A phenylalanine in the loop leading into a β-strand is the landmark of this site on the target, a CinA C-terminal domain-containing protein from Bacteroidota. The binder is a 91-residue minibinder.

Target sequence: MSSLEKVIASKFKELNKTLSIAESCTGGSICSKIVSNDGASSYFKGGVVCYSTESKINILGLDAKTINNYSVVSKEVCELMAISVKNLFNSDFSIATTGNAGPGKGESNAKIGKVFISVATENNVNTYELNFDGDRKKVINNTILRALELLNDNL

Starting binder: GPEKQFLIIKIDTDEDGDIVITVGVVKPGETLDDLEELEEIKVKPHLAPKVREVVKRVIQAYFPGGGYDLELVRKAAAALKEEIERLARES

The binder's first strand pairs with the target's Gly47 and Val49, next to that landmark, Phe44. Its first helix lies against the target's Ile59, Leu88 and Phe89. All structures and effects described here come from computation, and none is measured. Each round edits the binder and is compared with the reference, the best design so far.

In round 1, alanine in place of Leu7, with aspartate in place of Glu30, appears to impair predicted binding. Ala7, in the first strand, keeps the backbone hydrogen bond to the target's Gly47, and loop residue 30 still only grazes the target's Ser32 and Val35. These unchanged contacts do not explain the decline.

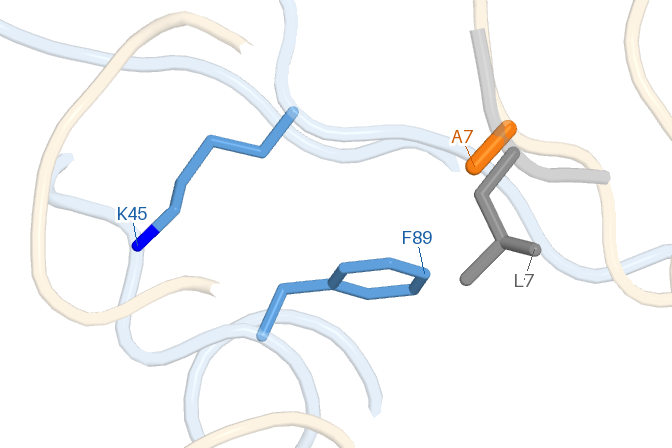
Alanine in place of Leu7 near the target's Lys45 and Phe89, with the old side chain gray, the new one orange and target residues blue. Only one of the repeated predictions is pictured each time, with dashes for its possible hydrogen bonds; the text counts only contacts that most of the models share.

Round 2 puts valine in place of Leu7 and phenylalanine in place of Tyr68: likely a poorer binder than the reference, by prediction. Val7 preserves the strand pairing. Loop residue 68 still rests against the target's Lys45 but, lacking a hydroxyl, loses its hydrogen bond to that backbone. Either edit could be responsible.

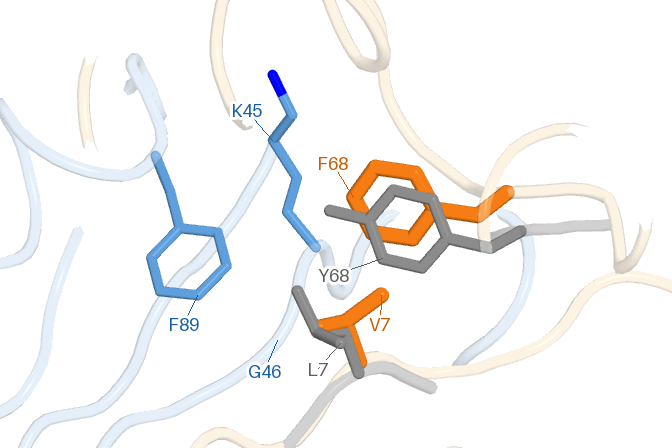
Phenylalanine in place of Tyr68 and valine in place of Leu7, with the target's Lys45, Gly46 and Phe89.

In round 3, methionine in place of both Phe6 and Val26 hinders modelled binding. The first-strand ring of Phe6 touches the target's Val35, Ala40, Ser41 and Phe44, whereas Met6 keeps only Val35 and Phe44. Met26, in the second strand, reaches the target's Ser32. A flexible chain may fill the space around position 6 less well than a ring.

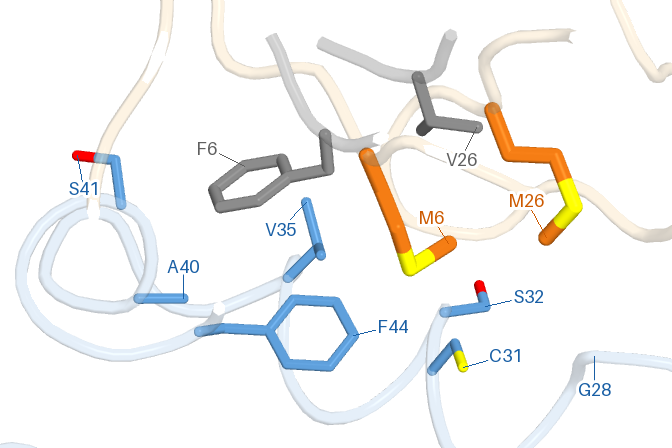
Methionine in place of Phe6 and Val26, with the target's Ser32, Val35, Ala40, Ser41 and Phe44.

What leucine in place of Pro28 and proline in place of Gly66 produce in round 4 is tighter predicted binding. Both loop positions previously just brushed the target. Leu28 now leans on its Asp38, and Pro66 settles against its Thr18, Ser42, Tyr43 and Phe44. Added contact and a stiffer loop plausibly outweigh the backbone hydrogen bonds lost by the binder's Gly67. This design becomes the reference.

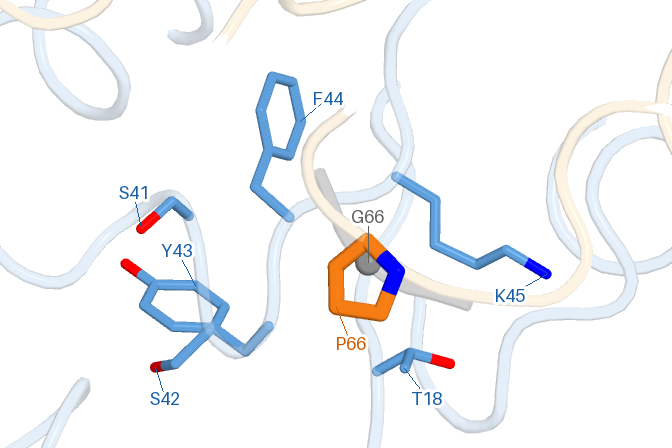
Proline in place of Gly66, with the target's Thr18, Ser42, Tyr43 and Phe44.

With tyrosine in place of Lys56 and leucine in place of Ile59 in round 5, the binder's hold is expected to loosen sharply. In the first helix, Tyr56 lies against the target's Asn87 without lysine's hydrogen bond, and the binder's Gln60 loses its bond there too. Leu59 still meets the target's Leu88 and Phe89. The new shapes may seat the helix less well.

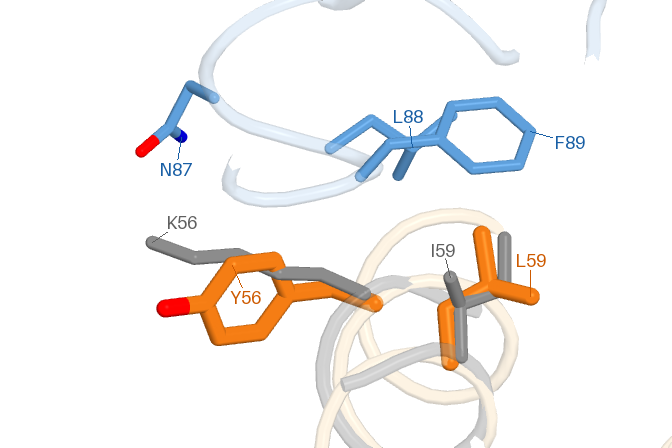
Tyrosine in place of Lys56 and leucine in place of Ile59, with the target's Asn87, Leu88 and Phe89.

In round 6, isoleucine in place of Lys4, with methionine in place of Leu32, appears to weaken computed binding. Both sit in loops. Ile4 retains contact with the target's Ser41. Met32 keeps the target's Gly28 and a backbone hydrogen bond to Ser32 but loses side-chain packing with Cys31 and Ser32, suggesting that branched leucine fits better.

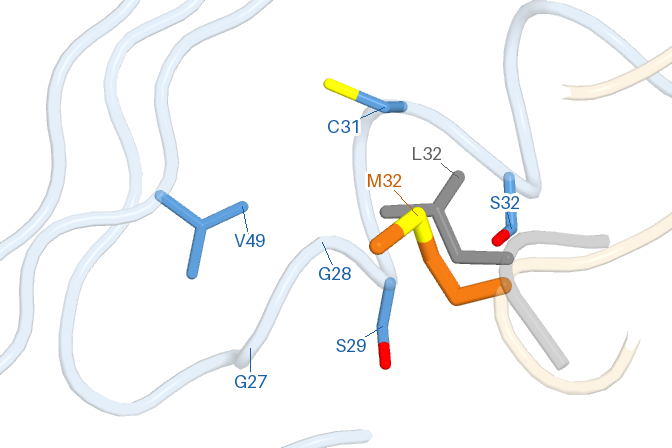
Methionine in place of Leu32, with the target's Gly28, Cys31 and Ser32.

Round 7 brings serine in place of Ile19 and tyrosine in place of Pro66: a predicted step down from the reference. Ser19, in the second strand, still touches the target's Ile59 but no longer Asn58. Tyr66 trades the target's Phe44 for Ser41. Reduced nonpolar contact at either position could account for the result.

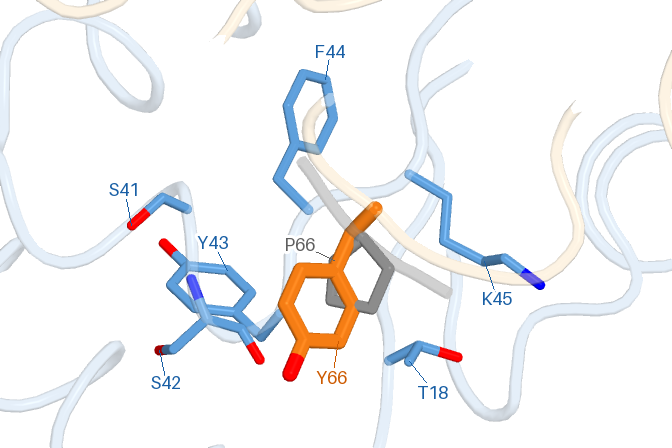
Tyrosine in place of Pro66, with the target's Thr18, Ser41, Ser42, Tyr43 and Phe44.

For this binder, round 8's tyrosine in place of Leu7 and arginine in place of Lys10 greatly hinder predicted binding. Tyr7 keeps the reference's contact with the target's Phe89 but loses the backbone bond to Gly47. Arg10 leaves the target's Tyr51, as does the backbone bond from the binder's Ile11. The strand pairing seems to fray at both ends.

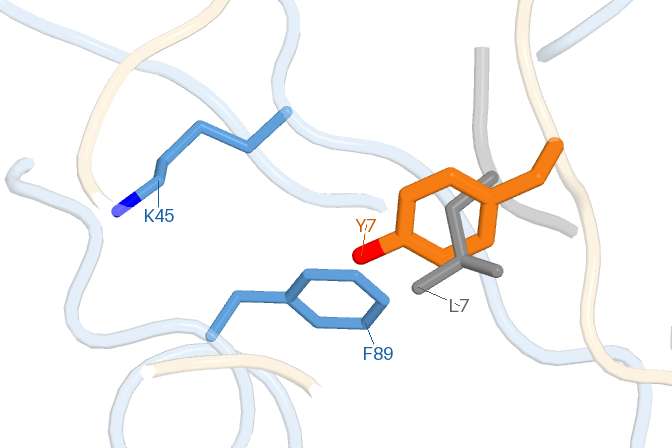
Tyrosine in place of Leu7, with the target's Lys45 and Phe89.

In round 9, valine in place of Phe6 and asparagine in place of Asp12 yield weaker modelled binding. Val6 keeps the target's Val35 and Phe44 but, probably too short, misses Ala40 and Ser41. Further along the same strand, Asn12 only skims the target's Tyr51, which aspartate rests against.

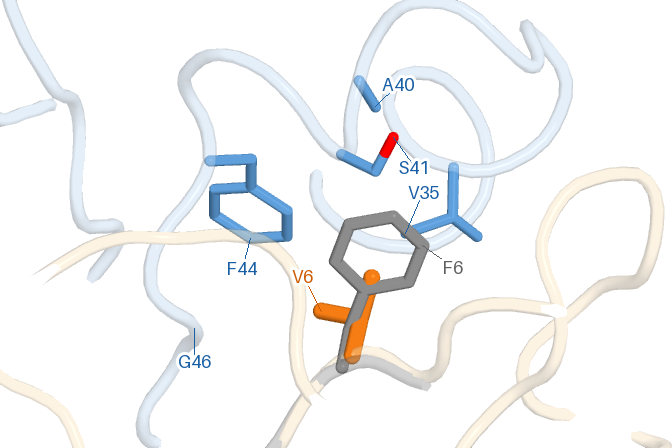
Valine in place of Phe6, with the target's Val35, Ala40, Ser41 and Phe44.

Given glutamine in place of Leu7 and histidine in place of Lys56 in round 10, the hold is predicted to loosen greatly. Gln7 maintains the backbone bond to the target's Gly47 but gives up Phe89, an aromatic neighbour likely better suited to leucine. His56 touches the target's Asn87 and Leu88 without lysine's hydrogen bond.

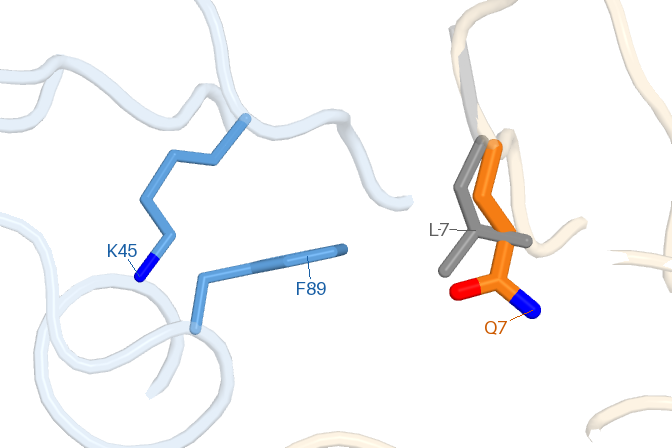
Glutamine in place of Leu7, with the target's Lys45 and Phe89.

In round 11, histidine in place of Phe6, with methionine in place of Ile59, appears to impair computed binding severely. The smaller, more polar ring of His6 loses the target's Phe44, and Met59 keeps the target's Phe89 but loses Leu88. Thinner hydrophobic packing under both strand and helix is a plausible cause.

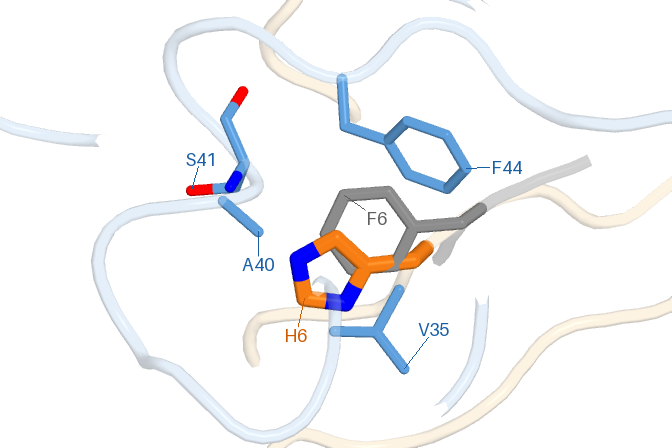
Histidine in place of Phe6, with the target's Val35, Ala40, Ser41 and Phe44.

Round 12 has lysine in place of Phe6 and tryptophan in place of Tyr68: likely a far poorer binder in the model. Lys6 gains hydrogen bonds to the target's Ser41 and Phe44 backbone but loses Ala40, and puts a charge in a largely nonpolar spot. Trp68 finds no lasting contact to replace tyrosine's with the target's Lys45.

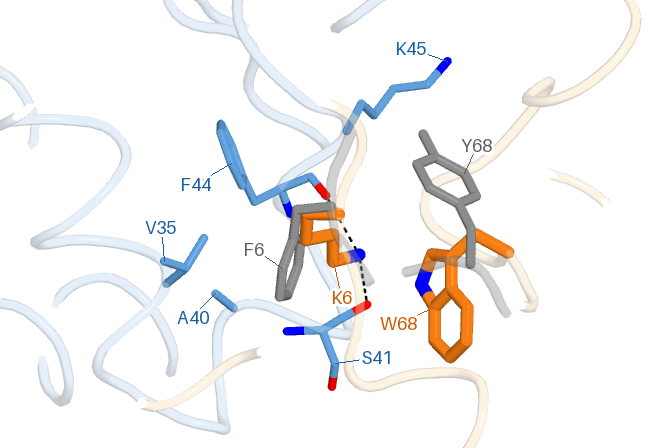
Lysine in place of Phe6 and tryptophan in place of Tyr68, with the target's Val35, Ser41, Phe44 and Lys45.

In round 13, serine in place of Ile8 and tyrosine in place of Lys10 strongly hinder predicted binding. Ser8 loses isoleucine's contact with the target's Cys31, and Tyr10 meets the target's Val49 instead of Tyr51. The binder's Leu7 also loses its backbone bond, so removing a hydrophobic anchor may unsettle the strand.

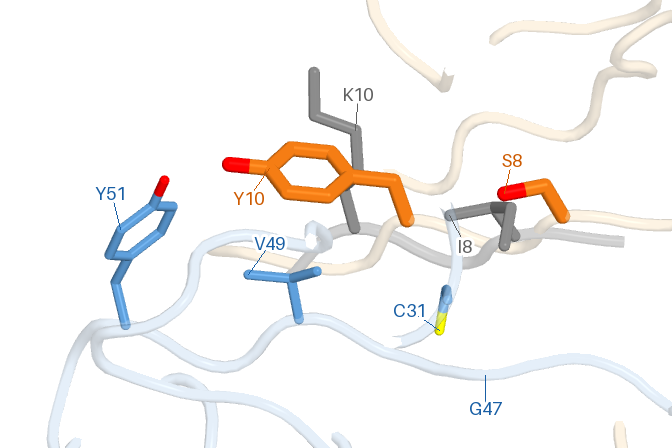
Tyrosine in place of Lys10 and serine in place of Ile8, with the target's Cys31, Gly47, Val49 and Tyr51.

What round 14 produces, with arginine in place of Gly29 and valine in place of Tyr68, is essentially unaltered predicted binding. Loop residue 29 keeps its backbone bond to the target's Val35 and adds a salt bridge to Asp38, while Val68 lets go of the target's Lys45. Gain and loss may cancel, or both may matter little. The reference stays.

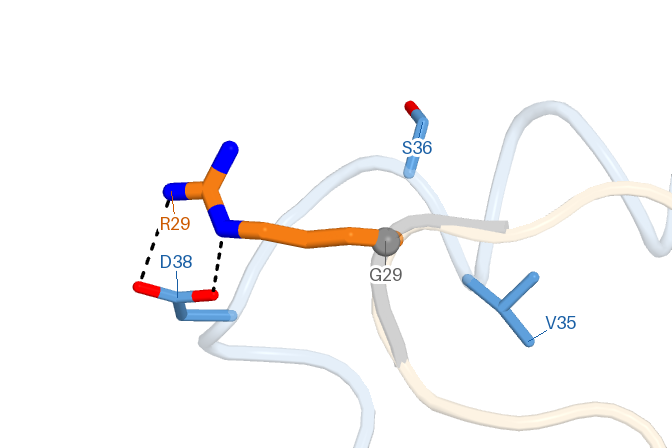
Arginine in place of Gly29, with the target's Val35, Ser36 and Asp38.

With glutamate in place of Leu7 and aspartate in place of Ile8 in round 15, the hold is expected to loosen drastically. The binder can no longer be placed reliably, so its new contacts are unknown. The old residues meet the target's Phe89 and Cys31, and burying negative charges there is probably costly.

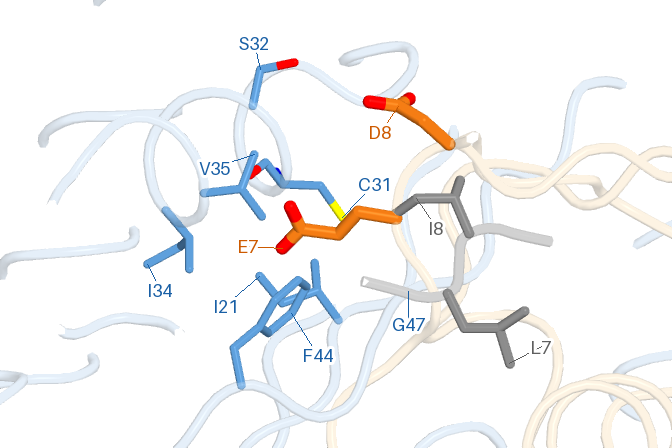
Glutamate in place of Leu7 and aspartate in place of Ile8, laid onto the earlier design's pose, with the target's Cys31, Val35, Phe44 and Gly47.

In round 16, leucine in place of both Lys10 and Phe63 appears to improve predicted binding. Leu10 meets the target's Val49 rather than Tyr51, and the binder's Ile8 gains the target's Phe44. Loop residue 63 loses its backbone bond to the target's Lys45. A compact nonpolar side chain may suit Val49, though neither edit is tested alone. This design becomes the reference.

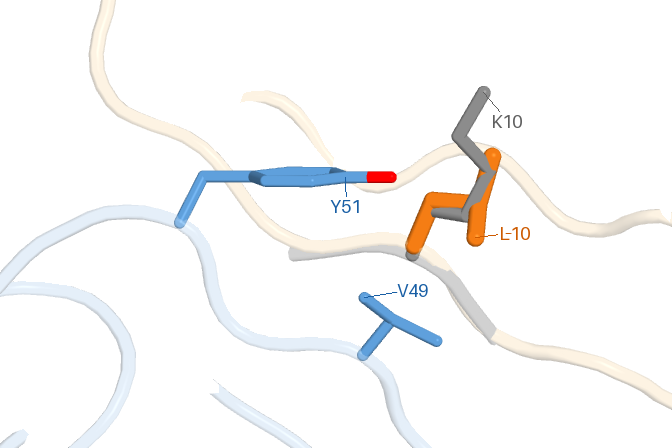
Leucine in place of Lys10, with the target's Val49 and Tyr51.

Round 17 puts serine in place of Asp12 and proline in place of Leu28: likely a weaker binder, as modelled. The positions still touch the target's Tyr51 and Asp38, respectively. The binder's Val51 slips off the target's Ile59, but the contacts offer no clear explanation.

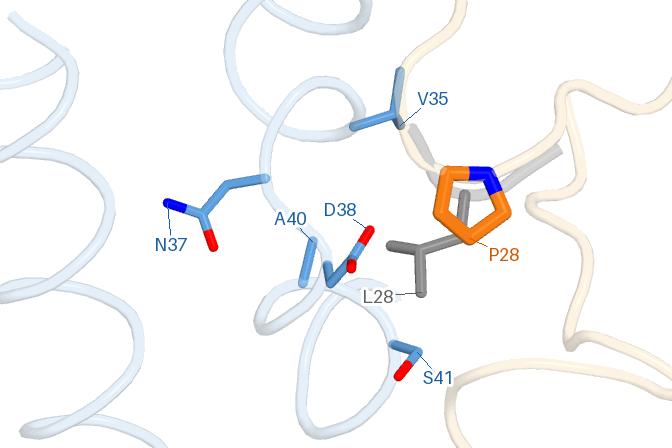
Proline in place of Leu28, with the target's Val35, Asn37 and Asp38.

In round 18, alanine in place of Val51 and asparagine in place of Arg52 are roughly neutral for computed binding. In the first helix, Ala51 withdraws from the target's Ile59. Asn52 hydrogen-bonds to that residue's backbone but gives up the target's Leu60, Asn87 and Leu88. The binder's Lys56 also loses its Asn87 bond, suggesting that this bond is dispensable. The reference stays.

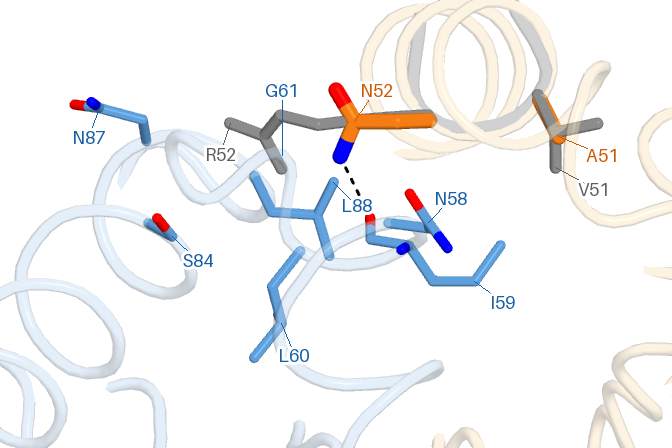
Asparagine in place of Arg52 and alanine in place of Val51, with the target's Ile59, Leu60, Asn87 and Leu88.

The best design is that of round 16, carrying Leu10, Leu28, Leu63 and Pro66. Its modelled interface is confident, and it is predicted to bind far better than the start.

Final binder: GPEKQFLIILIDTDEDGDIVITVGVVKLGETLDDLEELEEIKVKPHLAPKVREVVKRVIQAYLPGPGYDLELVRKAAAALKEEIERLARES

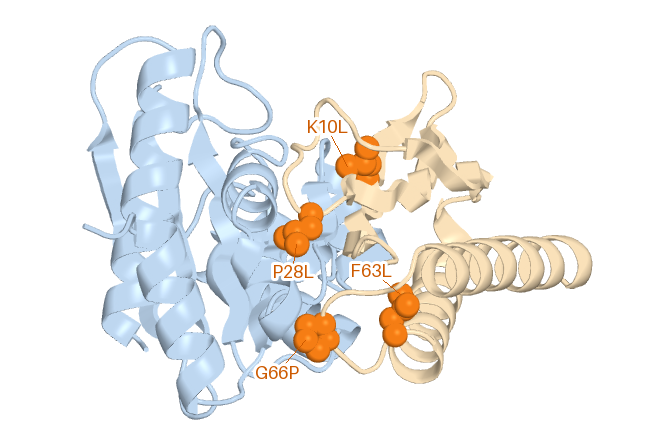
The whole final complex, with the target pale blue, the binder pale orange and side chains that differ from the start as orange spheres.

The predictions favor a binder strand paired with the target's Gly47, Val49 and Tyr51 and lined with hydrophobic side chains. That means Phe6 between the target's Val35 and Phe44, Leu7 against its Phe89, Ile8 against its Cys31 and Leu10 against its Val49. In the binder's loops, they favor Pro66 beside the target's Phe44, along with Leu28 and Leu32. In its helix, they favor keeping Lys56 and Ile59 over the target's Leu88, while positions 51 and 52 seem more tolerant.

Because edits come in pairs, each preference is an inference. The clearest things to avoid are replacing the binder's Phe6 or Leu7, putting polar or charged side chains at position 8, and disturbing the strand pairing. Extra polar contacts alone bring no evident predicted gain.